The target is Plasmid stabilization protein from Alphaproteobacteria.

Target sequence: MTTPLPVIITPNAADDLTASWTYLRDRNPRAADEWLAGIRDTILDLGTMPEAHPIAPESREFDLAVRRALYGKATRWRIYFAVIDGAVRVLHVRHGRRSDWQP

Starting antibody Fv: VH: EVQLVQSGAEVKKPGESLKISCKGSGYTFTKYLLGWVRQMPGKGLEWMGDIVVEFGVKTYSEKFKVQVTISADKSISTAYLQWSSLKASDTAMYYCARALTSDIKNLHEYYAYWGQGTLVTVSS VL: DIVMTQTPLSLSVTPGQPASISCRSSQSLLDSYGDNLLHWYLQKPGQSPQLLIYKASNRASGVPDRFSGSGSGTDFTLKISRVEAEDVGVYYCSQYHQSPYTFGQGTKVEIK

This is the structural model for those sequences.
């Protein structure tokens, strides 16, 4: 049993979470809080075996191995992170269709 | 046992900066939403914004969004409300308040615990 | 913004008599899970606000059962079955349904 790596939310990721949560709260506050709770659990779980997550296709445009975890119904939410200096650093949180939040 | 202890009263001049604090004790600081509420002299309560401390996720009232910054330092269980340039109209009592439950699924509902308030007076 | 309107704005009550405060919101506060995101606070003279009622009808811990809340959607009522001297202060309703979260203007309750 290995100790999970610490998980650090970068300023860009905190802004992404804020924007997404604010958008969702305006439509359905209860569901938005449930969304935040679920994505929190997914993010914190990244500290356990972070390298089991696949390298994101978008990683080709960066100088580091950016990995991707999926969250939510139909896995619409993408959590981009990298392991840097012994920590999981969450870089961005994106929805598959940013301009259309309706299923 | 839950306590929110705010920094002391401040007397300032227009244009000065200010950072007031709210220290939480008796609970796991990172698990709760913490909000800021303004009460101008003789007036009612106004929600300014809040922070989900664990992730640094912030929400601001549009009225206050460009006037103040909400932040927290998890290592010392302390939240902050900060102005870069005070105005006389910022004279008010400022409260920090904590949500009732630790589960972020229920954060948007209400403030169960309140600090004692910080009186900020801004005058020439 | 959701406007919260309280009536009356001031209330003078004989000790032991009931009191009733109305709160009306400009939009429904009923969420998709069936909860009314309307809360009541009391601010006693010289003190911080304290939570009395959450989600329209649930008493906060330590709040006497002479306080009750009712209503749904846009119309809400706080009742005090028998007003005591310690109940003086300003009562605020608030909504947490939609940002910016807003408070009513306050109802000042005092003893005759």
């Amino acid at each position: 049993m290995t100790t999970p790596l610490p998980v650090i939310i970068t300023p860009n990721a905190a802004d992404d979470l804020t924007a997404s949560w604010t958008y969702l709260r305006d439509r359905n506050p209860r569901a938005a809080d449930e969304w935040l709770a679920g994505i929190r659990d997914t993010i914190l779980d990244l500290g356990t075996m972070p390298e089991a997550h696949p390298i994101a296709p978008e990683s080709r445009e960066f100088d580091l191995a950016v990995r991707r975890a999926l969250y939510g119904k139909a896995t619409r939410w993408r959590i981009y992170f990298a392991v840097i200096d012994g920590a999981v650093r969450v870089l961005h949180v994106r929805h598959g269709r940013r301009s259309d939040w309706q299923p | 046992e839950v306590q929110l202890v705010q920094s002391g009263a401040e007397v300032k001049k227009p244009g000065e900066s200010l950072k007031i604090s709210c220290k939480g004790s008796g609970y796991t600081f990172t698990k709760y939403l913490l909000g800021w509420v303004r009460q101008m002299p003789g007036k009612g309560l106004e929600w300014m914004g809040d922070i989900v401390v664990e992730f640094g996720v912030k929400t601001y009232s549009e009225k206050f969004k460009v006037q103040v910054t909400i932040s927290a330092d998890k290592s010392i269980s302390t939240a902050y409300l900060q102005w870069s340039s005070l105005k006389a109209s910022d004279t008010a009592m400022y409260y920090c308040a904590r949500a009732l439950t630790s589960d972020i699924k229920n954060l948007h509902e209400y403030y169960a615990y309140w600090g004692q308030g910080t009186l900020v007076t801004v005058s020439s | 913004d959701i406007v919260m309107t309280q009536t009356p704005l001031s209330l003078s009550v004989t000790p032991g008599q009931p009191a009733s405060i109305s709160c009306r919101s400009s939009q429904s506060l009923l969420d998709s899970y069936g909860d009314n995101l309307l809360h009541w606070y009391l601010q006693k003279p010289g003190q911080s606000p304290q939570l009395l009622i959450y989600k329209a009808s649930n008493r906060a811990s330590g709040v006497p059962d002479r306080f009750s809340g009712s209503g749904s959607g846009t119309d809400f009522t706080l009742k005090i079955s028998r007003v005591e001297a310690e109940d003086v202060g300003v009562y605020y309703c608030s909504q947490y349904h939609q940002s910016p979260y807003t408070f009513g203007q306050g109802t000042k309750v005092e003893i005759k």

The structures and outcomes described here all come from prediction, and none has been measured.

Round 1 combines VL Tyr33Glu in CDR-L1 with VL Lys55Ile in CDR-L2 (numbering runs sequentially along each chain), and predicted binding is essentially unchanged. In the starting design, VL Tyr33 lies against target Arg30 and Glu34 and hydrogen-bonds to the latter, while VL Lys55 puts a positive charge near target Arg30. Relief of that repulsion might offset the loss of the tyrosine's contacts, but the variant cannot be placed reliably enough to tell. The starting design remains the current lead.

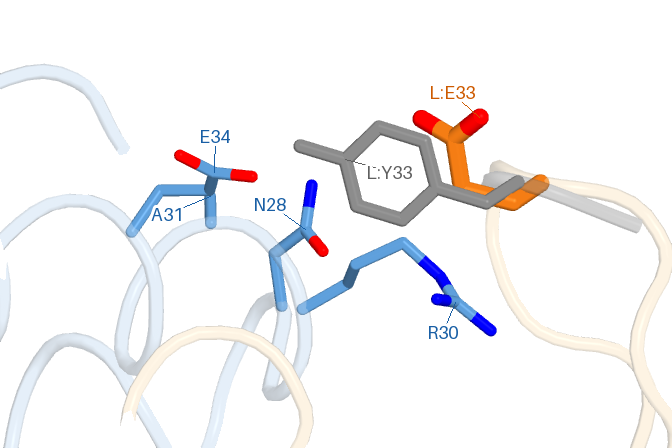
VL Tyr33Glu beside target Asn28, Arg30, Ala31 and Glu34, with the old side chain in gray, the new one in orange and target residues in blue. Each close-up shows one of several predicted models, with close polar atoms joined by dashes; the text goes by what most predictions agree on, which may be fewer bonds.

Round 2 tries VH His108Lys in CDR-H3, which is predicted to impair binding. The histidine rests against target Pro29, Arg30 and Asp33, and hydrogen-bonds to that aspartate through both backbone and side chain. Lysine might seem a natural partner for an acid, but a flexible amine probably cannot reproduce the ring's shape and bonding geometry. Its own position is uncertain, and the histidine stays.

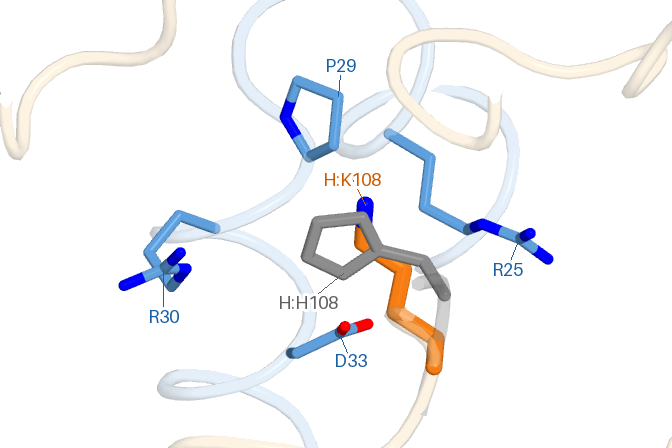
VH His108Lys, overlaid on the earlier design's pose, with target Arg25, Pro29, Arg30 and Asp33.

In round 3, VL Asp35Gln in CDR-L1 is predicted to be tolerated, with no clear gain or loss. A salt bridge to target Arg30 becomes a hydrogen bond to the same residue. A neutral polar partner may suffice because VL Asp31 and VH Glu109 already offer that arginine negative charge. The replacement is not carried forward.

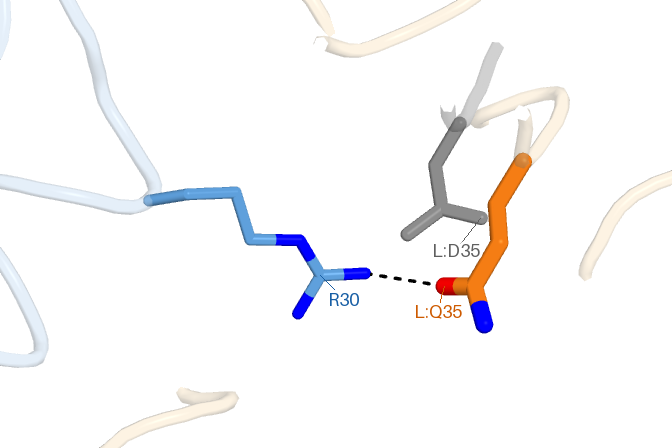
VL Asp35Gln next to target Arg30.

Round 4 introduces VH Ile104Trp in CDR-H3, and predicted binding is improved. Both side chains contact target Leu36, Ala37 and Arg40, so the gain does not come from new partners. The broad indole probably covers this helical patch more fully, since a small alanine leaves room for a ring, and leucine and the arginine stem provide nonpolar surface. This variant becomes the current lead.

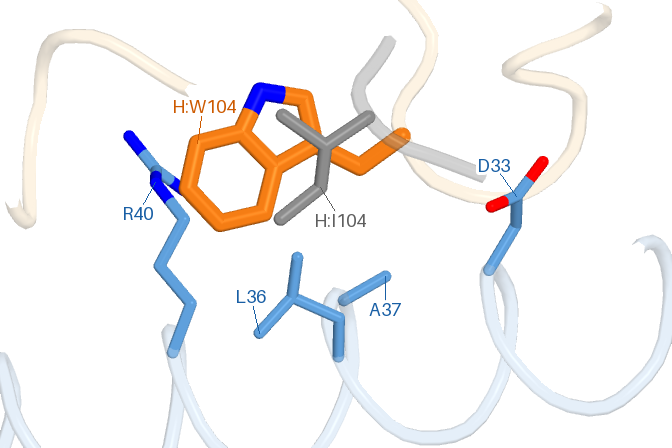
VH Ile104Trp with target Asp33, Leu36, Ala37 and Arg40.

Round 5 pairs VH Phe55Trp with VH Thr59Val, both in CDR-H2, and the combination is computed to be favorable. In the current lead, the phenylalanine touches target Ile9, Arg40, Ile43 and Leu44; tryptophan occupies the same largely hydrophobic patch but reaches target Leu17 in place of Leu44. The threonine contacts and hydrogen-bonds to target Arg25, whereas the similarly sized valine gives up that bond and lies against target Trp21, Thr22 and Arg25. Better nonpolar packing is a plausible explanation, although neither replacement can be credited separately. Both join the current lead.

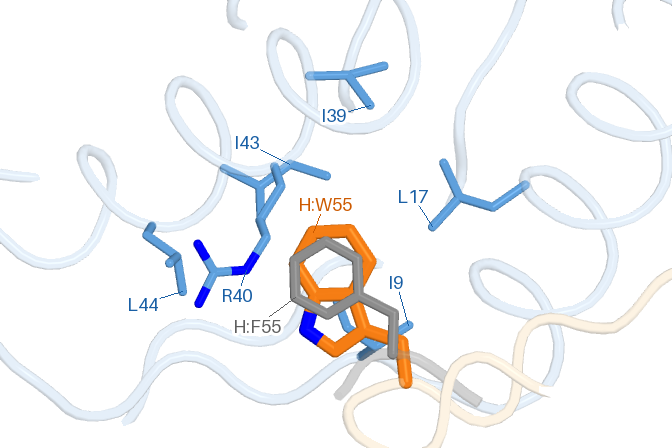
VH Phe55Trp among target Ile9, Leu17, Ile39, Arg40, Ile43 and Leu44.

With VH His108Glu in round 6, the design is predicted to bind much more weakly. In the current lead, this CDR-H3 histidine sits against target Trp21, Arg25 and Asp33, and still hydrogen-bonds to the aspartate. The variant yields no dependable structure, but a glutamate side chain cannot normally donate a hydrogen bond and would be expected to repel target Asp33. That could explain why the penalty is larger than the earlier one for lysine. The replacement is dropped.

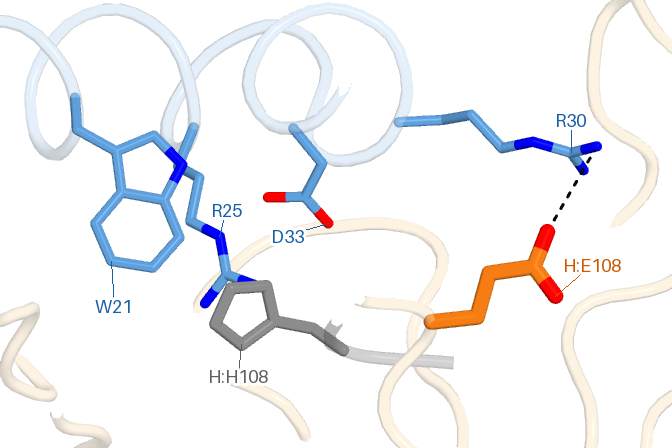
VH His108Glu with target Trp21, Arg25, Arg30 and Asp33.

Round 7 tests VH Val57His in CDR-H2, which is predicted to be severely damaging. Valine nestles against target Leu17, Thr18 and Trp21 along one face of a helix. Histidine is larger and more polar, so it may crowd this spot or bury ring nitrogens without partners, though its placement is too uncertain to say which. The current lead keeps valine.

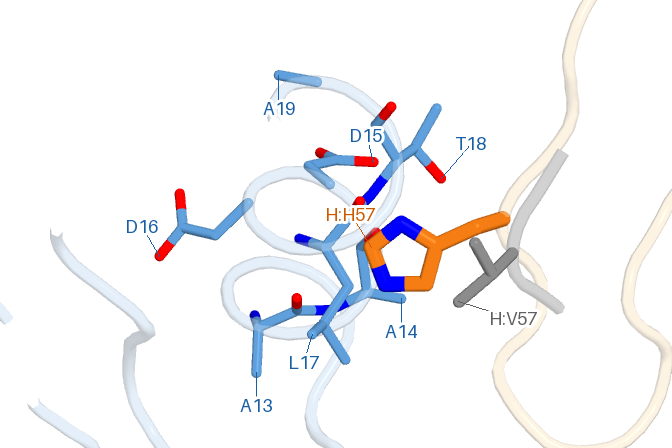
VH Val57His, overlaid on the earlier design's pose, with the target stretch from Ala13 to Ala19.

Round 8 makes the single replacement VL Tyr33Asp and leaves predicted binding about the same. The tyrosine's packing against target Arg30 and Glu34 is lost, along with its hydrogen bond to the glutamate. Aspartate forms a salt bridge with target Arg30 but also sits near the negative charge of target Glu34. With opposite charges so close together on the target, gains and losses seem to cancel. Tyrosine is retained.

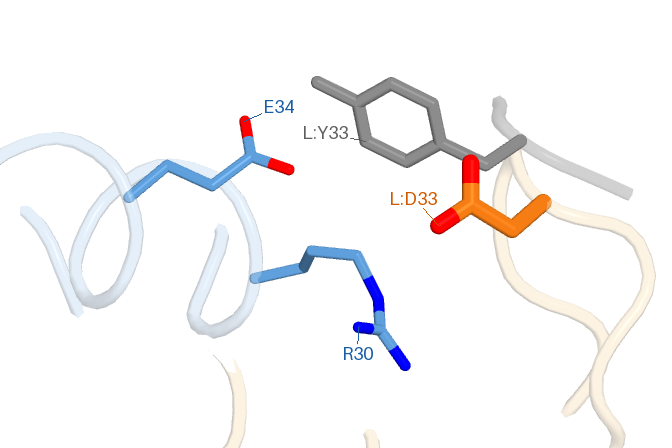
VL Tyr33Asp beside target Arg30 and Glu34.

In round 9, VH Trp55Tyr in CDR-H2 and VH Trp104Met in CDR-H3 come together, and predicted binding is sharply reduced. VH Trp55 covers target Ile9, Leu17 and Ile43, VH Trp104 covers target Leu36 and Ala37, and both touch target Arg40. A smaller, more polar ring and a flexible methionine probably cover this surface less well. The new contacts cannot be established, nor can the loss be assigned to either replacement alone. Both tryptophans stay.

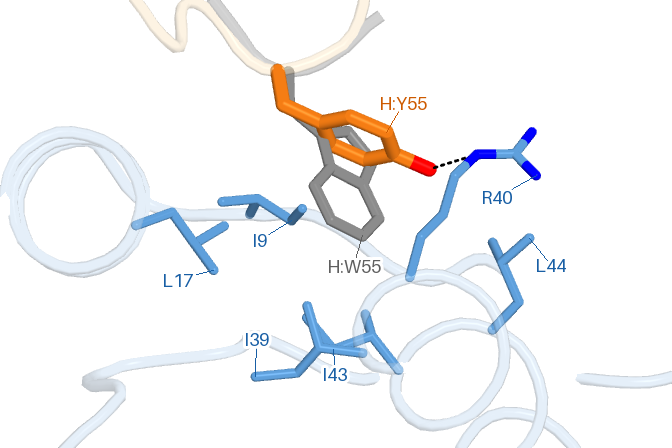
VH Trp55Tyr among target Ile9, Leu17, Ile39, Arg40, Ile43 and Leu44.

Round 10 brings VH Trp104Glu, which is computed to be strongly unfavorable. It removes the indole from target Leu36, Ala37 and Arg40, and no trustworthy arrangement emerges for the variant. Glutamate could in principle pair with the arginine, but the result suggests that nonpolar coverage matters more here, and that a charge is costly to bury against leucine and alanine. The current lead stands.

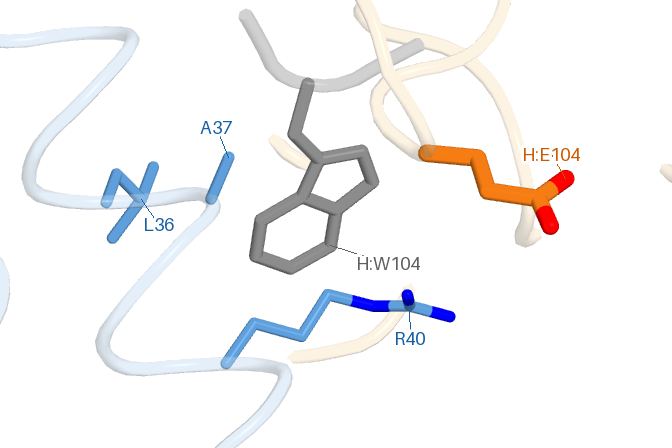
VH Trp104Glu, overlaid on the earlier design's pose, with target Leu36, Ala37 and Arg40.

Round 11 combines VH Val52Phe in CDR-H2 with VH Lys105Asn in CDR-H3, and the pair is predicted to impair binding greatly. In the current lead, the valine contacts target Trp21 and the lysine lies against target Glu34. Phenylalanine may be too bulky beside the tryptophan, while asparagine lacks the reach and positive charge that suit a neighboring glutamate. With the bound geometry unresolved, either or both could be responsible, and neither is kept.

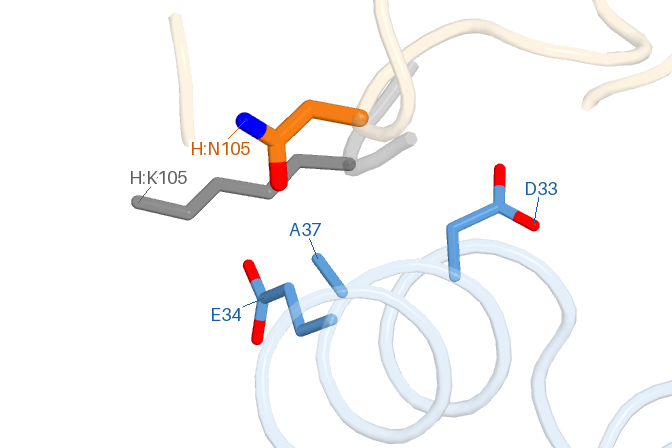
VH Lys105Asn with target Asp33, Glu34 and Ala37.

For VH Glu54Gln, the CDR-H2 replacement in round 12, predicted binding is greatly reduced. The glutamate forms a salt bridge with target Arg40. Glutamine has nearly the same size and shape, so the missing charge is the likely cause, even though the variant cannot be positioned with confidence. Unlike target Arg30 in round 3, this arginine has no other salt bridge with the antibody to fall back on. Glutamate stays.

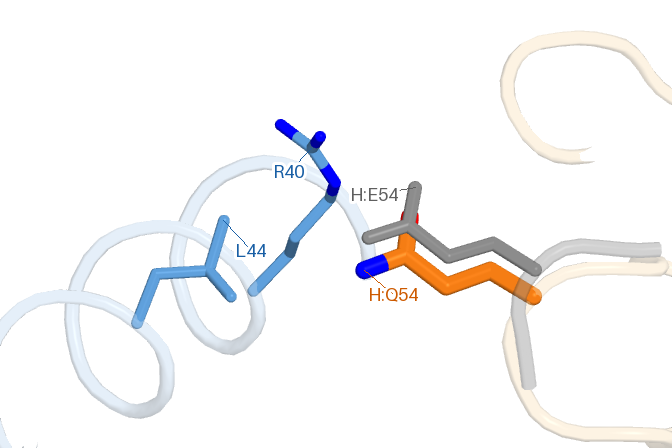
VH Glu54Gln, overlaid on the earlier design's pose, with target Arg40 and Leu44.

Round 13 couples VH His108Glu with VL Tyr33Arg, giving a design predicted to bind far more weakly. The side chains that hydrogen-bond to target Asp33 and Glu34, respectively, are both removed, and what their successors touch is unclear. VH His108Glu carries a large penalty by itself in round 6, so this shows only that the arginine fails to rescue it. Both replacements are discarded.

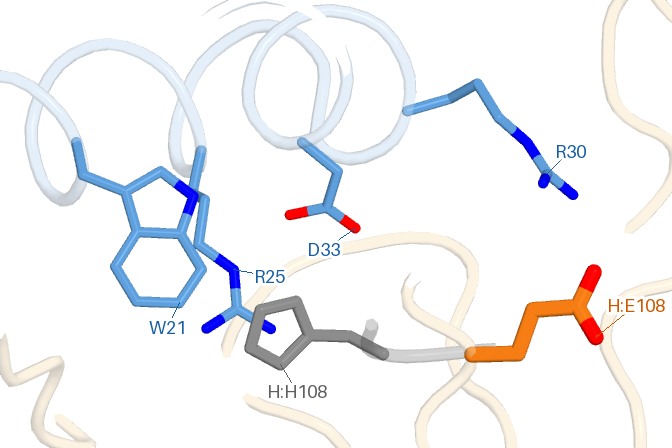
VH His108Glu from the paired variant, with target Trp21, Arg25, Arg30 and Asp33.

In round 14, VH Asp50Glu in CDR-H2 is computed to be unfavorable. Both acids form a salt bridge with target Arg25, so the contacts do not explain the difference. The extra methylene may simply be awkward to accommodate where aspartate already reaches its partner. The current lead keeps the shorter side chain.

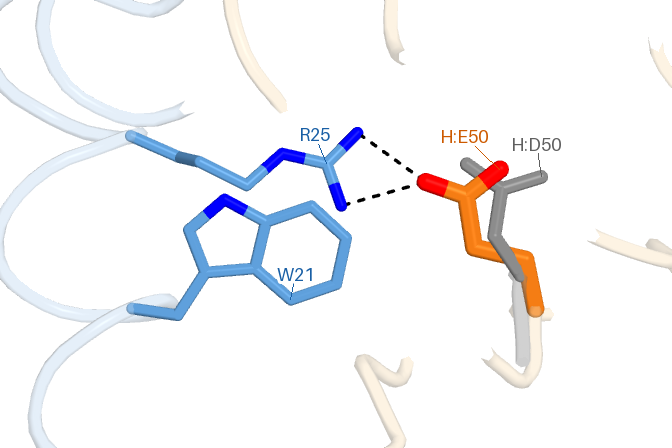
VH Asp50Glu beside target Trp21 and Arg25.

Round 15 tries VH Glu109Tyr in CDR-H3, which is predicted to be highly damaging. The glutamate's salt bridge to target Arg30 disappears, the tyrosine settles against target Trp21, and the antibody shifts on the target. VH Lys105 also loses contact with target Glu34, and VL Lys55 is no longer near target Arg30. The new aromatic contact and eased repulsion apparently fall well short of repaying the lost salt bridge and altered fit. The variant is set aside.

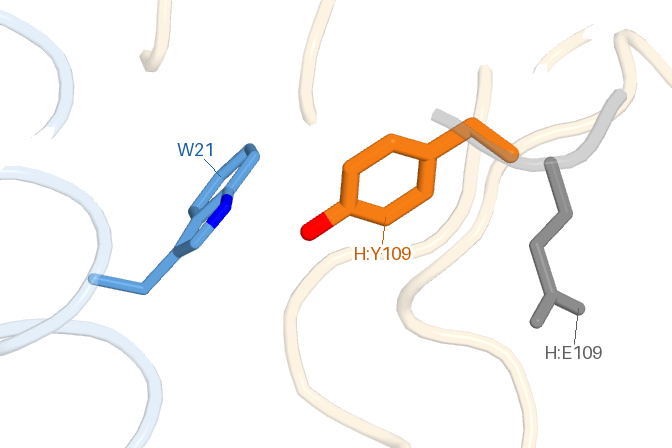
VH Glu109Tyr with target Trp21, the earlier antibody overlaid on the new pose.

Round 16 tries VL Tyr101Arg in CDR-L3, which is predicted to improve binding greatly. The tyrosine lies against target Arg25 and hydrogen-bonds to it, whereas the arginine brings a like charge close to that residue, so the local contacts do not explain the gain. Elsewhere, however, VL Tyr96 now packs against target Arg25 and Pro29, and VH Lys58 gains a backbone hydrogen bond to target Thr22. The benefit may therefore be indirect, with the surrounding interface settling into a closer fit. This variant becomes the current lead.

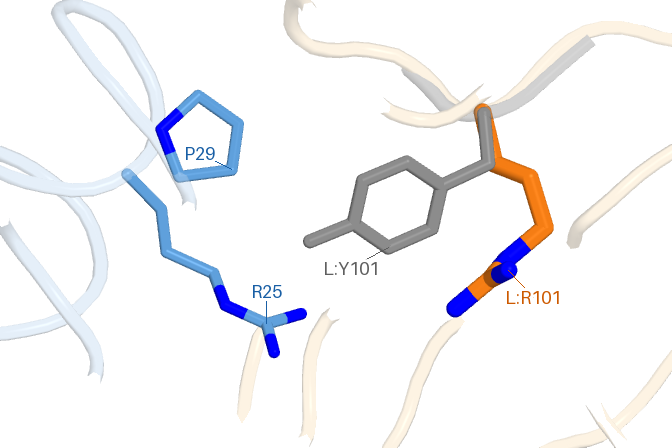
VL Tyr101Arg with target Arg25 and Pro29.

With VL Ser99Asp in CDR-L3, round 17 gives a design predicted to bind more weakly. Serine only grazes target Arg25, Asp26 and Pro29. Aspartate presses against target Arg25 and forms a salt bridge with it, but the backbone hydrogen bond between VH Lys58 and target Thr22 is lost. The new charge pair may disturb the neighboring fit by more than it contributes, and it is not adopted.

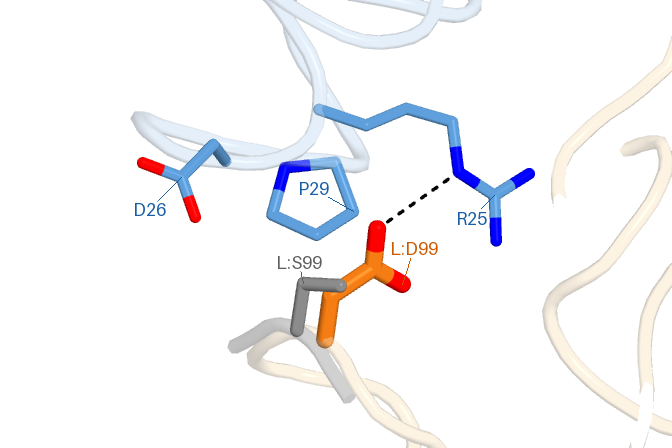
VL Ser99Asp beside target Arg25, Asp26 and Pro29.

The best design overall is the one from round 16, carrying VH Phe55Trp, VH Thr59Val, VH Ile104Trp and VL Tyr101Arg. It is predicted to bind far more tightly than the starting design, and its interface is modelled with confidence.

Final design: VH: EVQLVQSGAEVKKPGESLKISCKGSGYTFTKYLLGWVRQMPGKGLEWMGDIVVEWGVKVYSEKFKVQVTISADKSISTAYLQWSSLKASDTAMYYCARALTSDWKNLHEYYAYWGQGTLVTVSS VL: DIVMTQTPLSLSVTPGQPASISCRSSQSLLDSYGDNLLHWYLQKPGQSPQLLIYKASNRASGVPDRFSGSGSGTDFTLKISRVEAEDVGVYYCSQYHQSPRTFGQGTKVEIK

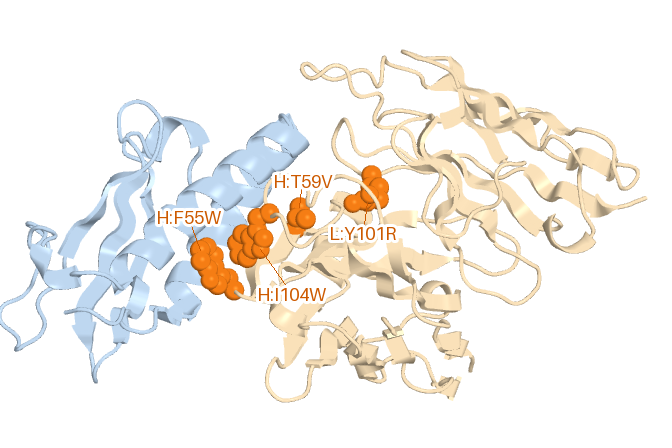
The whole final complex, with the target in pale blue, the antibody in pale orange and the side chains that differ from the start as orange spheres.

Against this target, the predictions favor large aromatic side chains over the nonpolar surface around target Arg40: tryptophan at VH 104 for target Leu36 and Ala37, and at VH 55 for target Ile9, Leu17 and Ile43. Around target Trp21 they favor compact hydrophobic residues, with valine at VH 52, 57 and 59. The evidence for VH 52, 55 and 59 comes only from paired replacements.

The favored polar partners are specific: VH Glu54 for target Arg40, the short VH Asp50 for target Arg25, and VH His108 for target Asp33. Glutamate is also preferred to tyrosine at VH 109, although its salt bridge to target Arg30 is not among the final design's contacts. Arginine is favored at VL 101, possibly through the contacts that VL Tyr96 and VH Lys58 gain. VL 33 and 35 are more permissive, accepting aspartate and glutamine respectively without clear benefit.

The predictions argue against an acid at VH 104, lysine or glutamate at VH 108, a larger polar residue at VH 57, neutralizing VH Glu54, and shrinking the VH 55 and 104 tryptophans together. They also discourage adding a salt bridge merely because a charged partner is nearby, as at VL 99, since a new contact has to be weighed against what the rest of the interface loses.